# Designing a minibinder against a Lachnospiraceae PD-(D/E)XK transposase

The starting design was a 64-residue minibinder modelled against a PD-(D/E)XK nuclease family transposase from Lachnospiraceae, possibly just one domain of it.

Target: MLRQYKRVRSERKKKFTYHDIKTVYTIVFFENSTREFQKIKDSYIHRSRQIFDTGLELETLQEYVLIPLDIFRETLHNKIVENELEAWLSFLTFDEPERIMQLIERFPQFRVLYEDVYEMCRNIEGVMNMYSKELAELDRNTVKYMIEEQEKVIKVQTEVIQKKEEQLDMTKEQLEAAKISLKEKDDQLSNNEERLNMQAREIAELRKRLEELIKKS

Starting binder: NDDDDDEVIIQIIFLEKDDDGDPVPLGTITVPVSKNGNIRVDLTLNNVSPVLAAKLKLLARSLA

Structure prediction before any mutation:
Amino acid sequence: MLRQYKRVRSERKKKFTYHDIKTVYTIVFFENSTREFQKIKDSYIHRSRQIFDTGLELETLQEYVLIPLDIFRETLHNKIVENELEAWLSFLTFDEPERIMQLIERFPQFRVLYEDVYEMCRNIEGVMNMYSKELAELDRNTVKYMIEEQEKVIKVQTEVIQKKEEQLDMTKEQLEAAKISLKEKDDQLSNNEERLNMQAREIAELRKRLEELIKKS
Amino acid sequence: NDDDDDEVIIQIIFLEKDDDGDPVPLGTITVPVSKNGNIRVDLTLNNVSPVLAAKLKLLARSLA
Repeated sequence: MLRQYKRVRSERKKKFTYHDIKTVYTIVFFENSTREFQKIKDSYIHRSRQIFDTGLELETLQEYVLIPLDIFRETLHNKIVENELEAWLSFLTFDEPERIMQLIERFPQFRVLYEDVYEMCRNIEGVMNMYSKELAELDRNTVKYMIEEQEKVIKVQTEVIQKKEEQLDMTKEQLEAAKISLKEKDDQLSNNEERLNMQAREIAELRKRLEELIKKS
Repeated sequence: NDDDDDEVIIQIIFLEKDDDGDPVPLGTITVPVSKNGNIRVDLTLNNVSPVLAAKLKLLARSLA
């Protein structure tokens, strides 16, 4: 949202009014949503817009976005994080190692963020004893996962290399056989040339004899 | 002095309820955006757990 706004604003600012009217976007995250929010459980993002009683349409002077995190947590229980917004909301709400690993798998940049949380929290020893065990377990599990993925890649690459080496050996054997066949054909051509030269000499001799016989006729 | 030319203000507010059920802001990230596209990020924390404080600091850094 903020990155998209930066680009659009840079294109529009020279046409807008001389009035110093500020647009305010307020995004509110909260737990323990009221019954009004719980009645609409199919959405965890609620946007409001300012409207003018005359129907005048301007860029809103105030917009509110309300995000009940308790409903977000329930909504994501059975689905995969699909976009960057859901990734950041998951980062803010989830503490379970399995959910954290799933987030990092889909959005690897969050691994560094979780590592940064661990480093920022280690200076608070009493609280960090509780969280540092979870963060250390997460880091250890993440490293193990990354190693396992690299081992799978290495295994596949090794298999490809082995197949290519077999193909190369087969190609070398085929090349050598073709070289032998060409040499055999060259030898045959040389022998045929010798035979043709001998036949040409025989024909020339016979032609000479024929010419002599015609003269005595 | 471009700070006086702010055109857009983005506020990100994290609320919790106290024991009486009243909303209490745990953290506020204020992002003024100037007409030139310059962005500032101000973070305020109030009685936030250390883990959530770290997460909010990282969110604020990502916005800068």

The binder's first strand paired through backbone hydrogen bonds with the target strand from Thr23 to Phe29. Its helix lay across a mostly hydrophobic helical surface including target Trp88, Phe91, Leu92, Val117 and Met120. All structures and outcomes here were computed, and none was measured. Each variant was compared with the parent sequence, the best design up to that point.

## 1. p.Gln11Asn and p.Lys57Arg

This variant was predicted to bind about as well as the parent sequence, which was kept. Binder Asn11 retained the backbone bonds to target Tyr25 and Ile27, and binder Arg57 still rested on target Met120. Both replacements preserved the side chain's general chemistry.

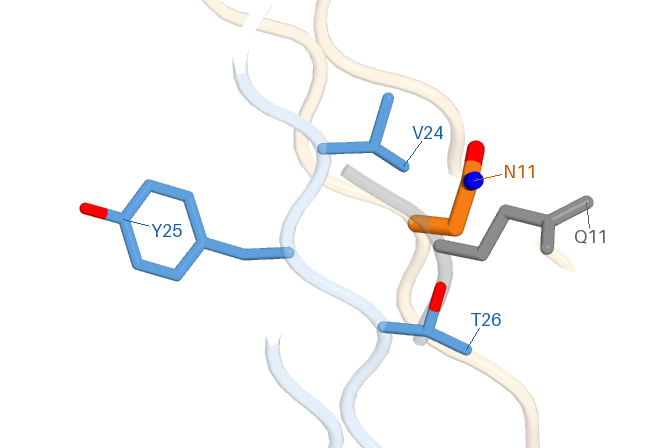
Close-up of p.Gln11Asn near target Val24, Tyr25 and Thr26, with the old side chain gray, the new one orange and target residues blue. The close-ups each come from a single predicted structure, whose polar contacts are dashed; some don't hold up in repeat predictions, and the text doesn't count them.

## 2. p.Ile10Tyr and p.Lys55Phe

The prediction was strong destabilization of binding. Binder Tyr10 still met target Tyr25. In the helix, Phe55 lay against target Phe91, Leu92 and Val117, but lacked lysine's hydrogen bond to the Phe91 backbone and salt bridge to Asp95. The pose shifted, also breaking the bridge from binder Arg61 to target Asp116. The added hydrophobic contact may have been poor compensation for these polar links.

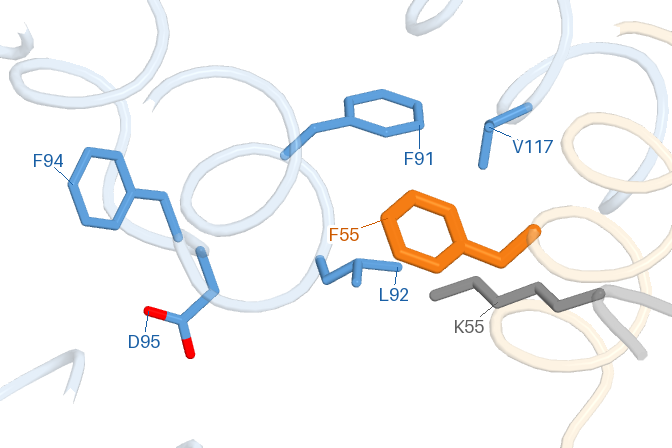
Position 55 with p.Lys55Phe, beside target Phe91, Leu92, Asp95 and Val117.

## 3. p.Val8Phe, p.Gln11Pro, p.Phe14Tyr and p.Val51Arg

The predicted effect was much weaker binding. No reliable complex emerged, so new contacts could not be read. Proline lacks a backbone NH and could have disrupted strand pairing at binder position 11, though the other replacements were suspects too.

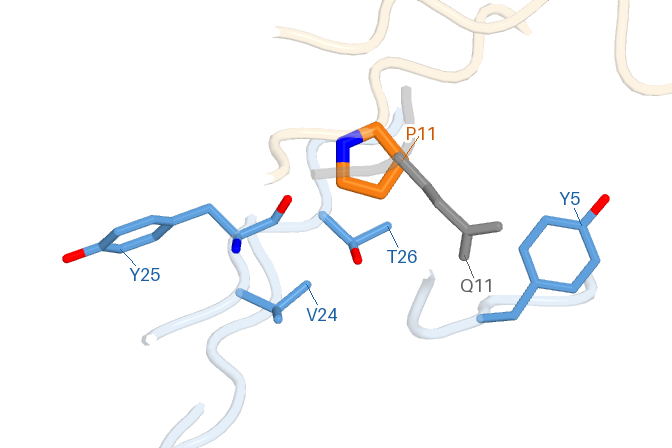
The p.Gln11Pro site with target Tyr5, Val24, Tyr25 and Thr26.

## 4. p.Glu7Gly and p.Ala54Leu

This variant behaved as a poorer binder in the model. Binder Gly7 lost the backbone bond to target Thr23, perhaps through glycine's flexibility. The bulkier binder Leu54 left target Val117 and reached Cys121 and Ile124. As the pose moved, binder Ile10, Pro50 and Lys57 lost their packing contacts.

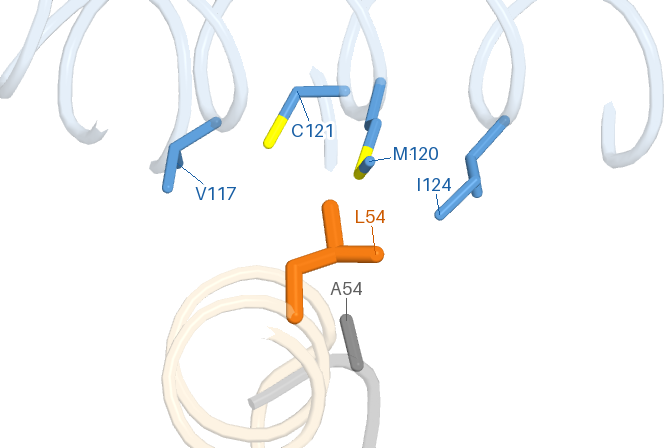
Position 54 with p.Ala54Leu, beside target Val117, Met120, Cys121 and Ile124.

## 5. p.Val8Asn, p.Ile9Gln, p.Ile39Val and p.Leu58Glu

With these replacements, the binder was predicted to hold the target less firmly. Binder Leu58 had nestled among target Leu113, Asp116, Val117 and Met120. Glutamate put a negative charge in this largely oily patch, close to Asp116, plausibly causing repulsion. The pose shifted, and binder position 8 traded target Tyr25 for Thr23.

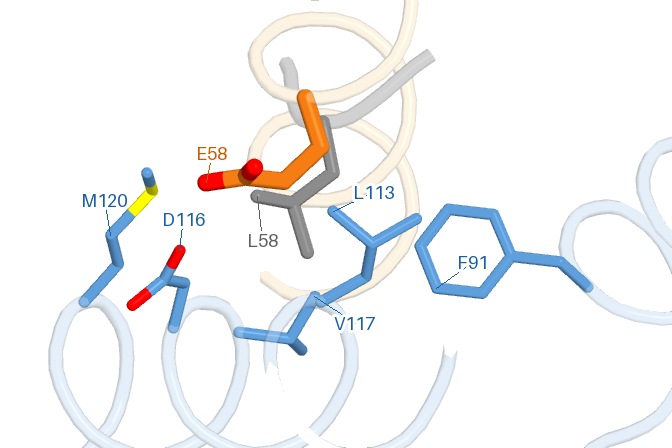
The p.Leu58Glu site among target Phe91, Leu113, Asp116, Val117 and Met120.

## 6. p.Gln11Asn, p.Leu26Ser, p.Val33Ile and p.Leu52Met

Predicted binding improved, and this variant became the parent sequence. Binder Asn11 kept the strand pairing, while Ile33 on the second strand reached target Tyr5. Binder Met52 only grazed target Leu92, Ser26 had no stable partner, and Pro50 lost target Ile124. These modest changes did not clearly explain the gain.

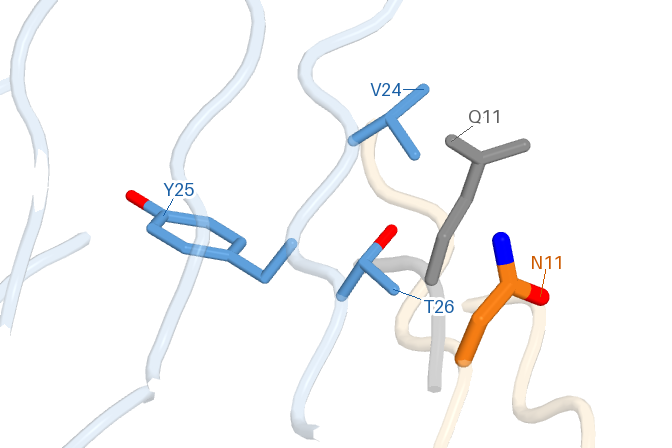
Position 11 with p.Gln11Asn, beside target Val24, Tyr25 and Thr26.

## 7. p.Asp2Asn, p.Ile39Leu, p.Val51Ala and p.Leu56Thr

This variant was expected to bind far worse. The pose moved, and binder positions 39 and 33 lost target Leu2 and Tyr5, respectively. Binder Val51 and Leu56 had only brushed the target, so replacing them may instead have loosened the binder's own packing.

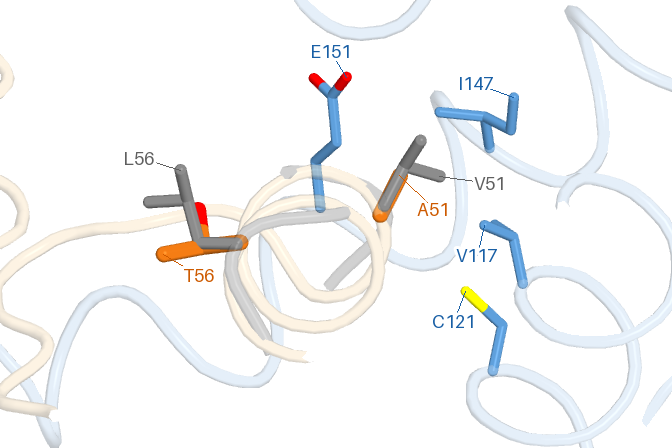
The p.Val51Ala and p.Leu56Thr sites with target Val117, Cys121, Ile147 and Glu151, the old binder overlaid on the new pose.

## 8. p.Glu7Ala and p.Glu16Arg

The computed verdict was stabilizing for binding, making this the new parent sequence. Binder Ala7 gave up a salt bridge to target Arg9 but kept the backbone bond to Thr23. At the strand's other end, binder Arg16 settled against target Glu31, which also gained hydrogen bonds from binder Ser26 and the Leu15 backbone. Swapping a negative charge for a positive one near Glu31 may have helped extend the pairing, although neither replacement was tested alone.

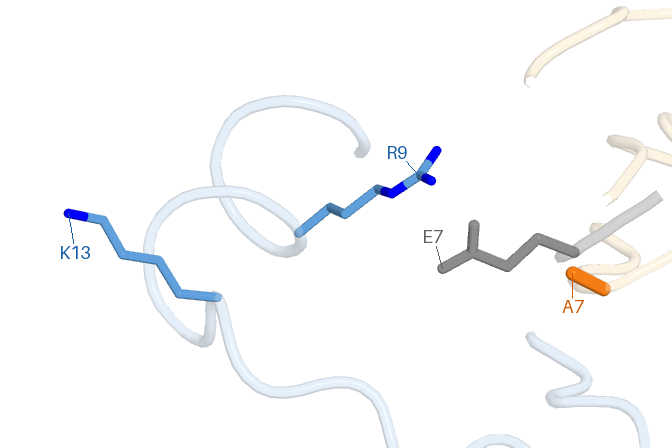
Position 7 with p.Glu7Ala, beside target Arg9 and Lys13.

## 9. p.Asn11Phe and p.Lys55Tyr

The modelled effect was weaker binding. Binder Phe11 kept its backbone bonds and added contact with target Val24. Binder Tyr55 reached target Tyr114 and Val117, but forfeited the Asp95 salt bridge and the bonds to the Phe91 and Phe94 backbones, which had suited lysine's charged tip. Binder Leu15 and Arg16 also lost their links to target Glu31.

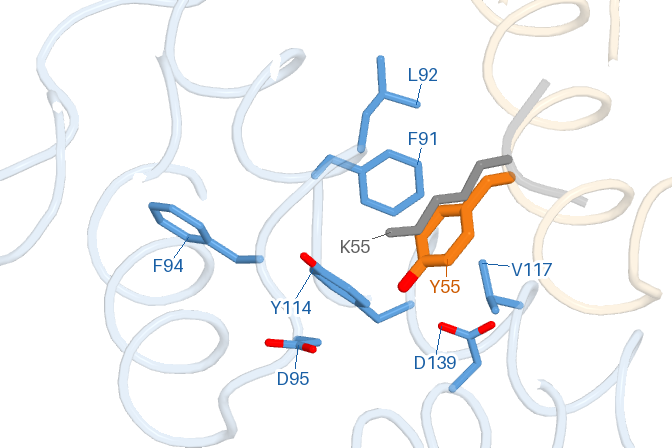
The p.Lys55Tyr site among target Phe91, Phe94, Asp95, Tyr114 and Val117.

## 10. p.Ala7Asp, p.Val8Asp, p.Lys17Glu and p.Leu58Ala

This variant was modelled as a severely compromised binder. Binder Asp7 lost its backbone bond to target Thr23, and Asp8 exchanged packing on target Tyr25 for a salt bridge to Arg9. Binder Glu17 kept its contacts with target Asn32. In the helix, Ala58 made only glancing contacts, probably leaving leucine's patch underfilled.

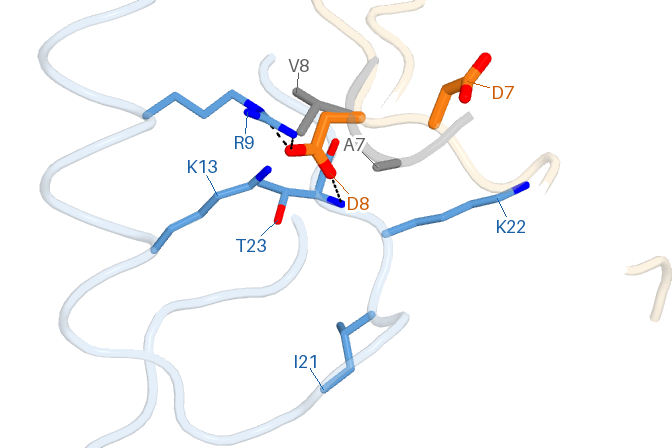
The p.Val8Asp and p.Ala7Asp sites near target Arg9, Lys22 and Thr23, with the old binder laid onto the new pose.

## 11. p.Ile13Arg, p.Ser26Phe, p.Lys55Glu and p.Leu58Tyr

Here the predicted hold on the target was far less firm. Binder Glu55 lost lysine's polar links, and its charge was ill suited to target Asp95. The pose shifted, and binder Phe26 and Arg16 no longer engaged target Glu31. Binder Arg13 kept its backbone pairing, and Tyr58 kept leucine's neighbours while adding a hydrogen bond to target Asp116, so neither was an obvious culprit.

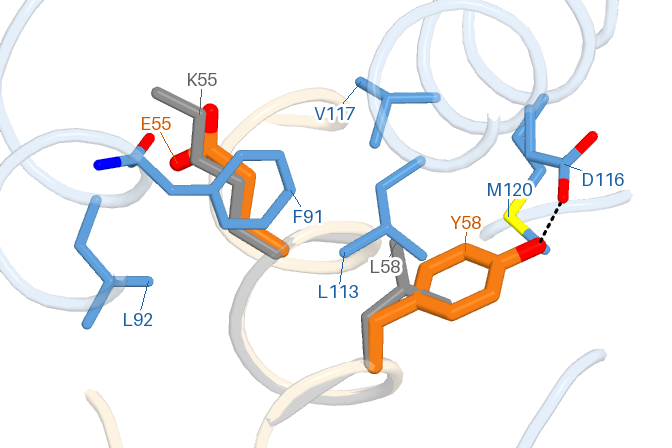
The p.Leu58Tyr and p.Lys55Glu sites near target Phe91, Leu92, Asp116 and Met120, with the old binder superimposed on the new pose.

## 12. p.Val8Ser, p.Ile10Trp, p.Ile13Ser and p.Lys57Tyr

Computed binding weakened relative to the parent sequence. Binder Ser8 left target Tyr25 for Thr23, while Trp10 added contact with target Ile27. Binder Ser13 kept its backbone bonds and Tyr57 stayed on target Met120. Serine favors strands less than valine or isoleucine does, which may have contributed.

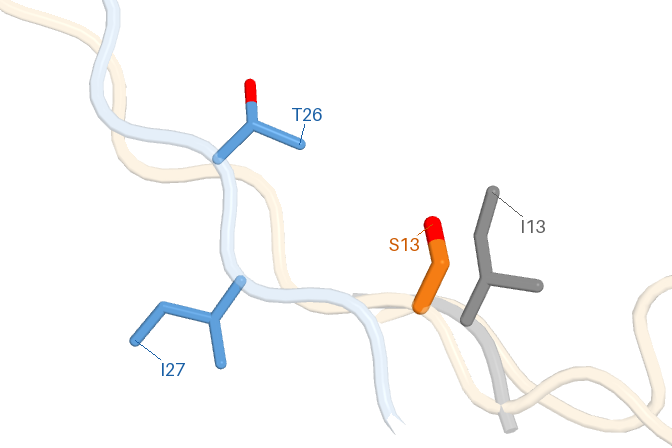
Position 13 with p.Ile13Ser, beside target Thr26 and Ile27.

## 13. p.Asp6Ile, p.Asp18Asn, p.Pro23Ile and p.Pro32Tyr

This variant was predicted to bind about equally well, and the parent sequence stayed. Binder position 6 loosened its contact with target Lys22. The other three had no lasting target contact before or after, consistent with the lack of effect.

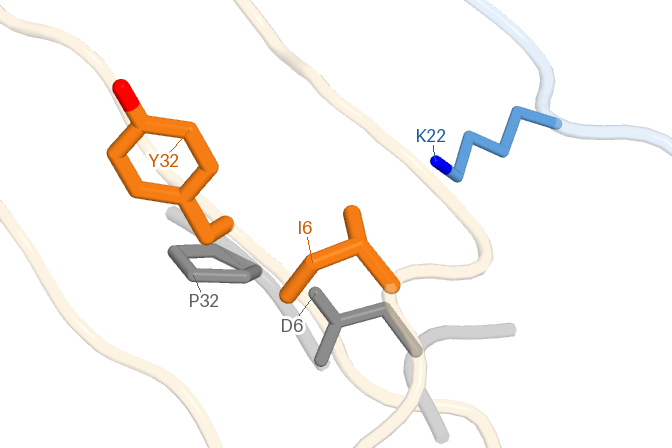
The p.Asp6Ile and p.Pro32Tyr sites with target Lys22.

## 14. p.Val8Ile, p.Ile13Thr, p.Lys55Tyr and p.Lys57Arg

The prediction was destabilizing for binding. Binder Ile8 and Thr13 preserved their contacts, while Arg57 merely skimmed target Met120. Binder Tyr55 again swapped lysine's polar links for packing on target Tyr114 and Val117. That repeated loss made it the leading suspect.

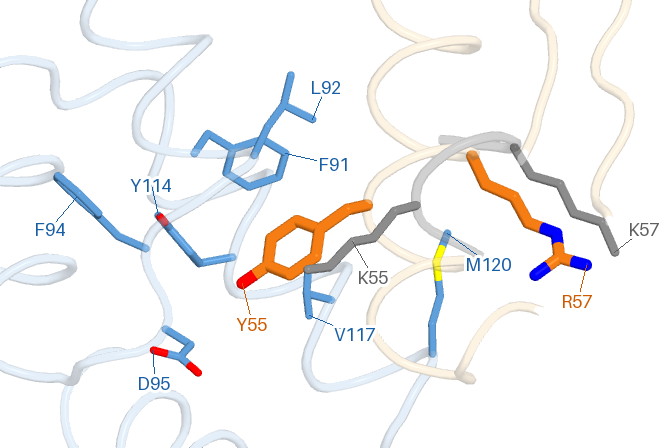
The p.Lys55Tyr and p.Lys57Arg sites near target Phe91, Asp95, Tyr114, Val117 and Met120.

## 15. p.Val8Ser, p.Arg16His, p.Ile33Ala and p.Lys55Glu

The computed result was much weaker binding. Binder Glu55 still lay against target Phe91 and Leu92, but without hydrogen bonds or a salt bridge. Binder Ser8 stayed on target Tyr25. In the shifted pose, binder Leu15, His16 and Ser26 all lost their links to target Glu31, so both strand and helix appeared less well anchored.

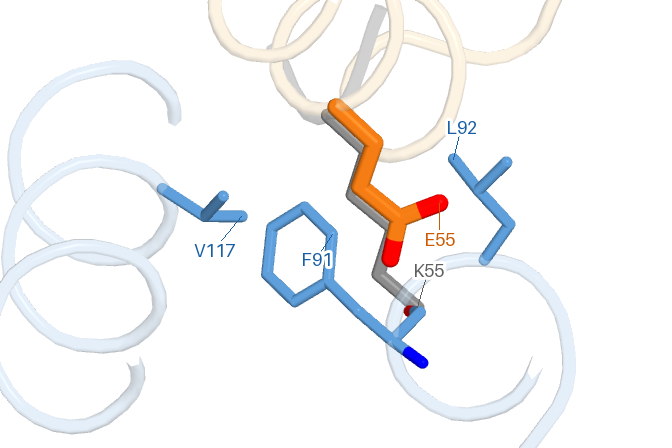
The p.Lys55Glu site near target Phe91, Leu92 and Val117, with the old binder overlaid on the new pose.

## 16. p.Ile10Arg, p.Ile12Met, p.Ser26Asp and p.Lys35Leu

This variant behaved as a far poorer binder in the model. Binder Ile10 and Ile12 had covered target Tyr25, Ile27 and Phe29. Arg10 instead packed against target Val24 and took up a backbone bond to Tyr25, while Met12 scarcely reached Ile27. Pairing with target Thr23 disappeared, suggesting that the strand had slipped. Binder Asp26 lost the bond to target Glu31, and although binder Arg16 gained a salt bridge there, it evidently did not compensate.

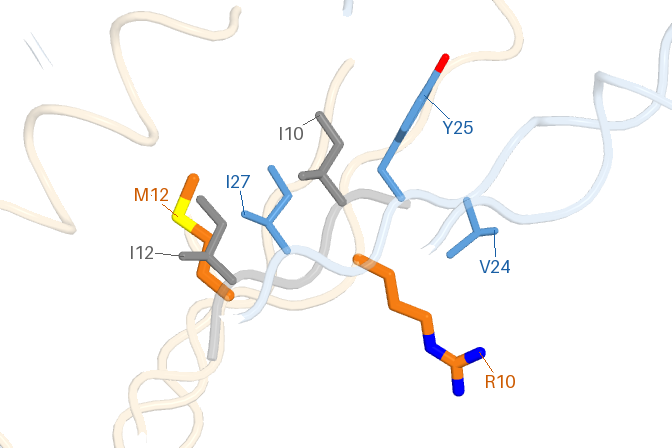
The p.Ile10Arg and p.Ile12Met sites beside target Val24, Tyr25 and Ile27, with the old binder laid onto the new pose.

## The best design and what the predictions favored

Variant 8 was the best overall, with a confidently modelled interface and better predicted binding than the start. It carried p.Gln11Asn, p.Leu26Ser, p.Val33Ile and p.Leu52Met from variant 6, plus p.Glu7Ala and p.Glu16Arg.

Final binder: NDDDDDAVIINIIFLRKDDDGDPVPSGTITVPISKNGNIRVDLTLNNVSPVMAAKLKLLARSLA

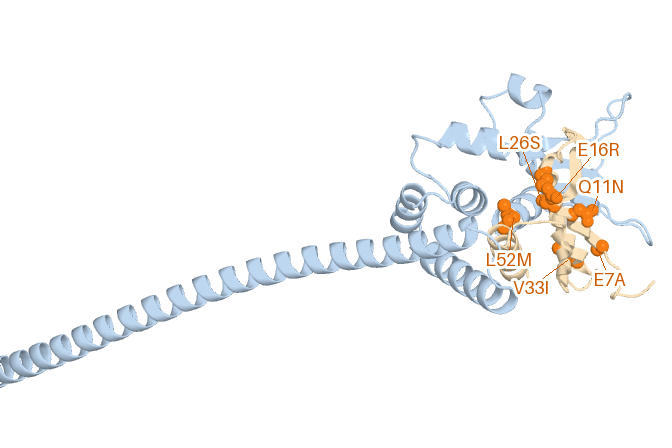
The whole final complex, with the target pale blue, the binder pale orange and side chains that differ from the start as orange spheres.

Every variant combined replacements, so preferences at single positions remained inferences. The predictions favored a binder strand paired with the target from Thr23 to Glu31. Hydrophobic binder Val8, Ile10, Ile12 and Phe14 covered target Tyr25, Ile27, Phe29 and Leu92, while binder Arg16 and Ser26 supplied a positive charge and a hydrogen bond at target Glu31.

In the binder's helix, they favored a small Ala54 against target Val117 and Met120, a leucine at 58 filling the neighbouring hydrophobic patch, and Leu59 on target Trp88 and Leu92. Binder Lys55 and Arg61 provided positive partners for target Asp95 and Asp116, with Lys55 also bonding to the target backbone.

The changes to avoid, judging by the variants predicted to bind worse, were aromatic or acidic residues at binder position 55, charge or a large size change at 58, and glycine, proline or loss of hydrophobic packing along the pairing strand.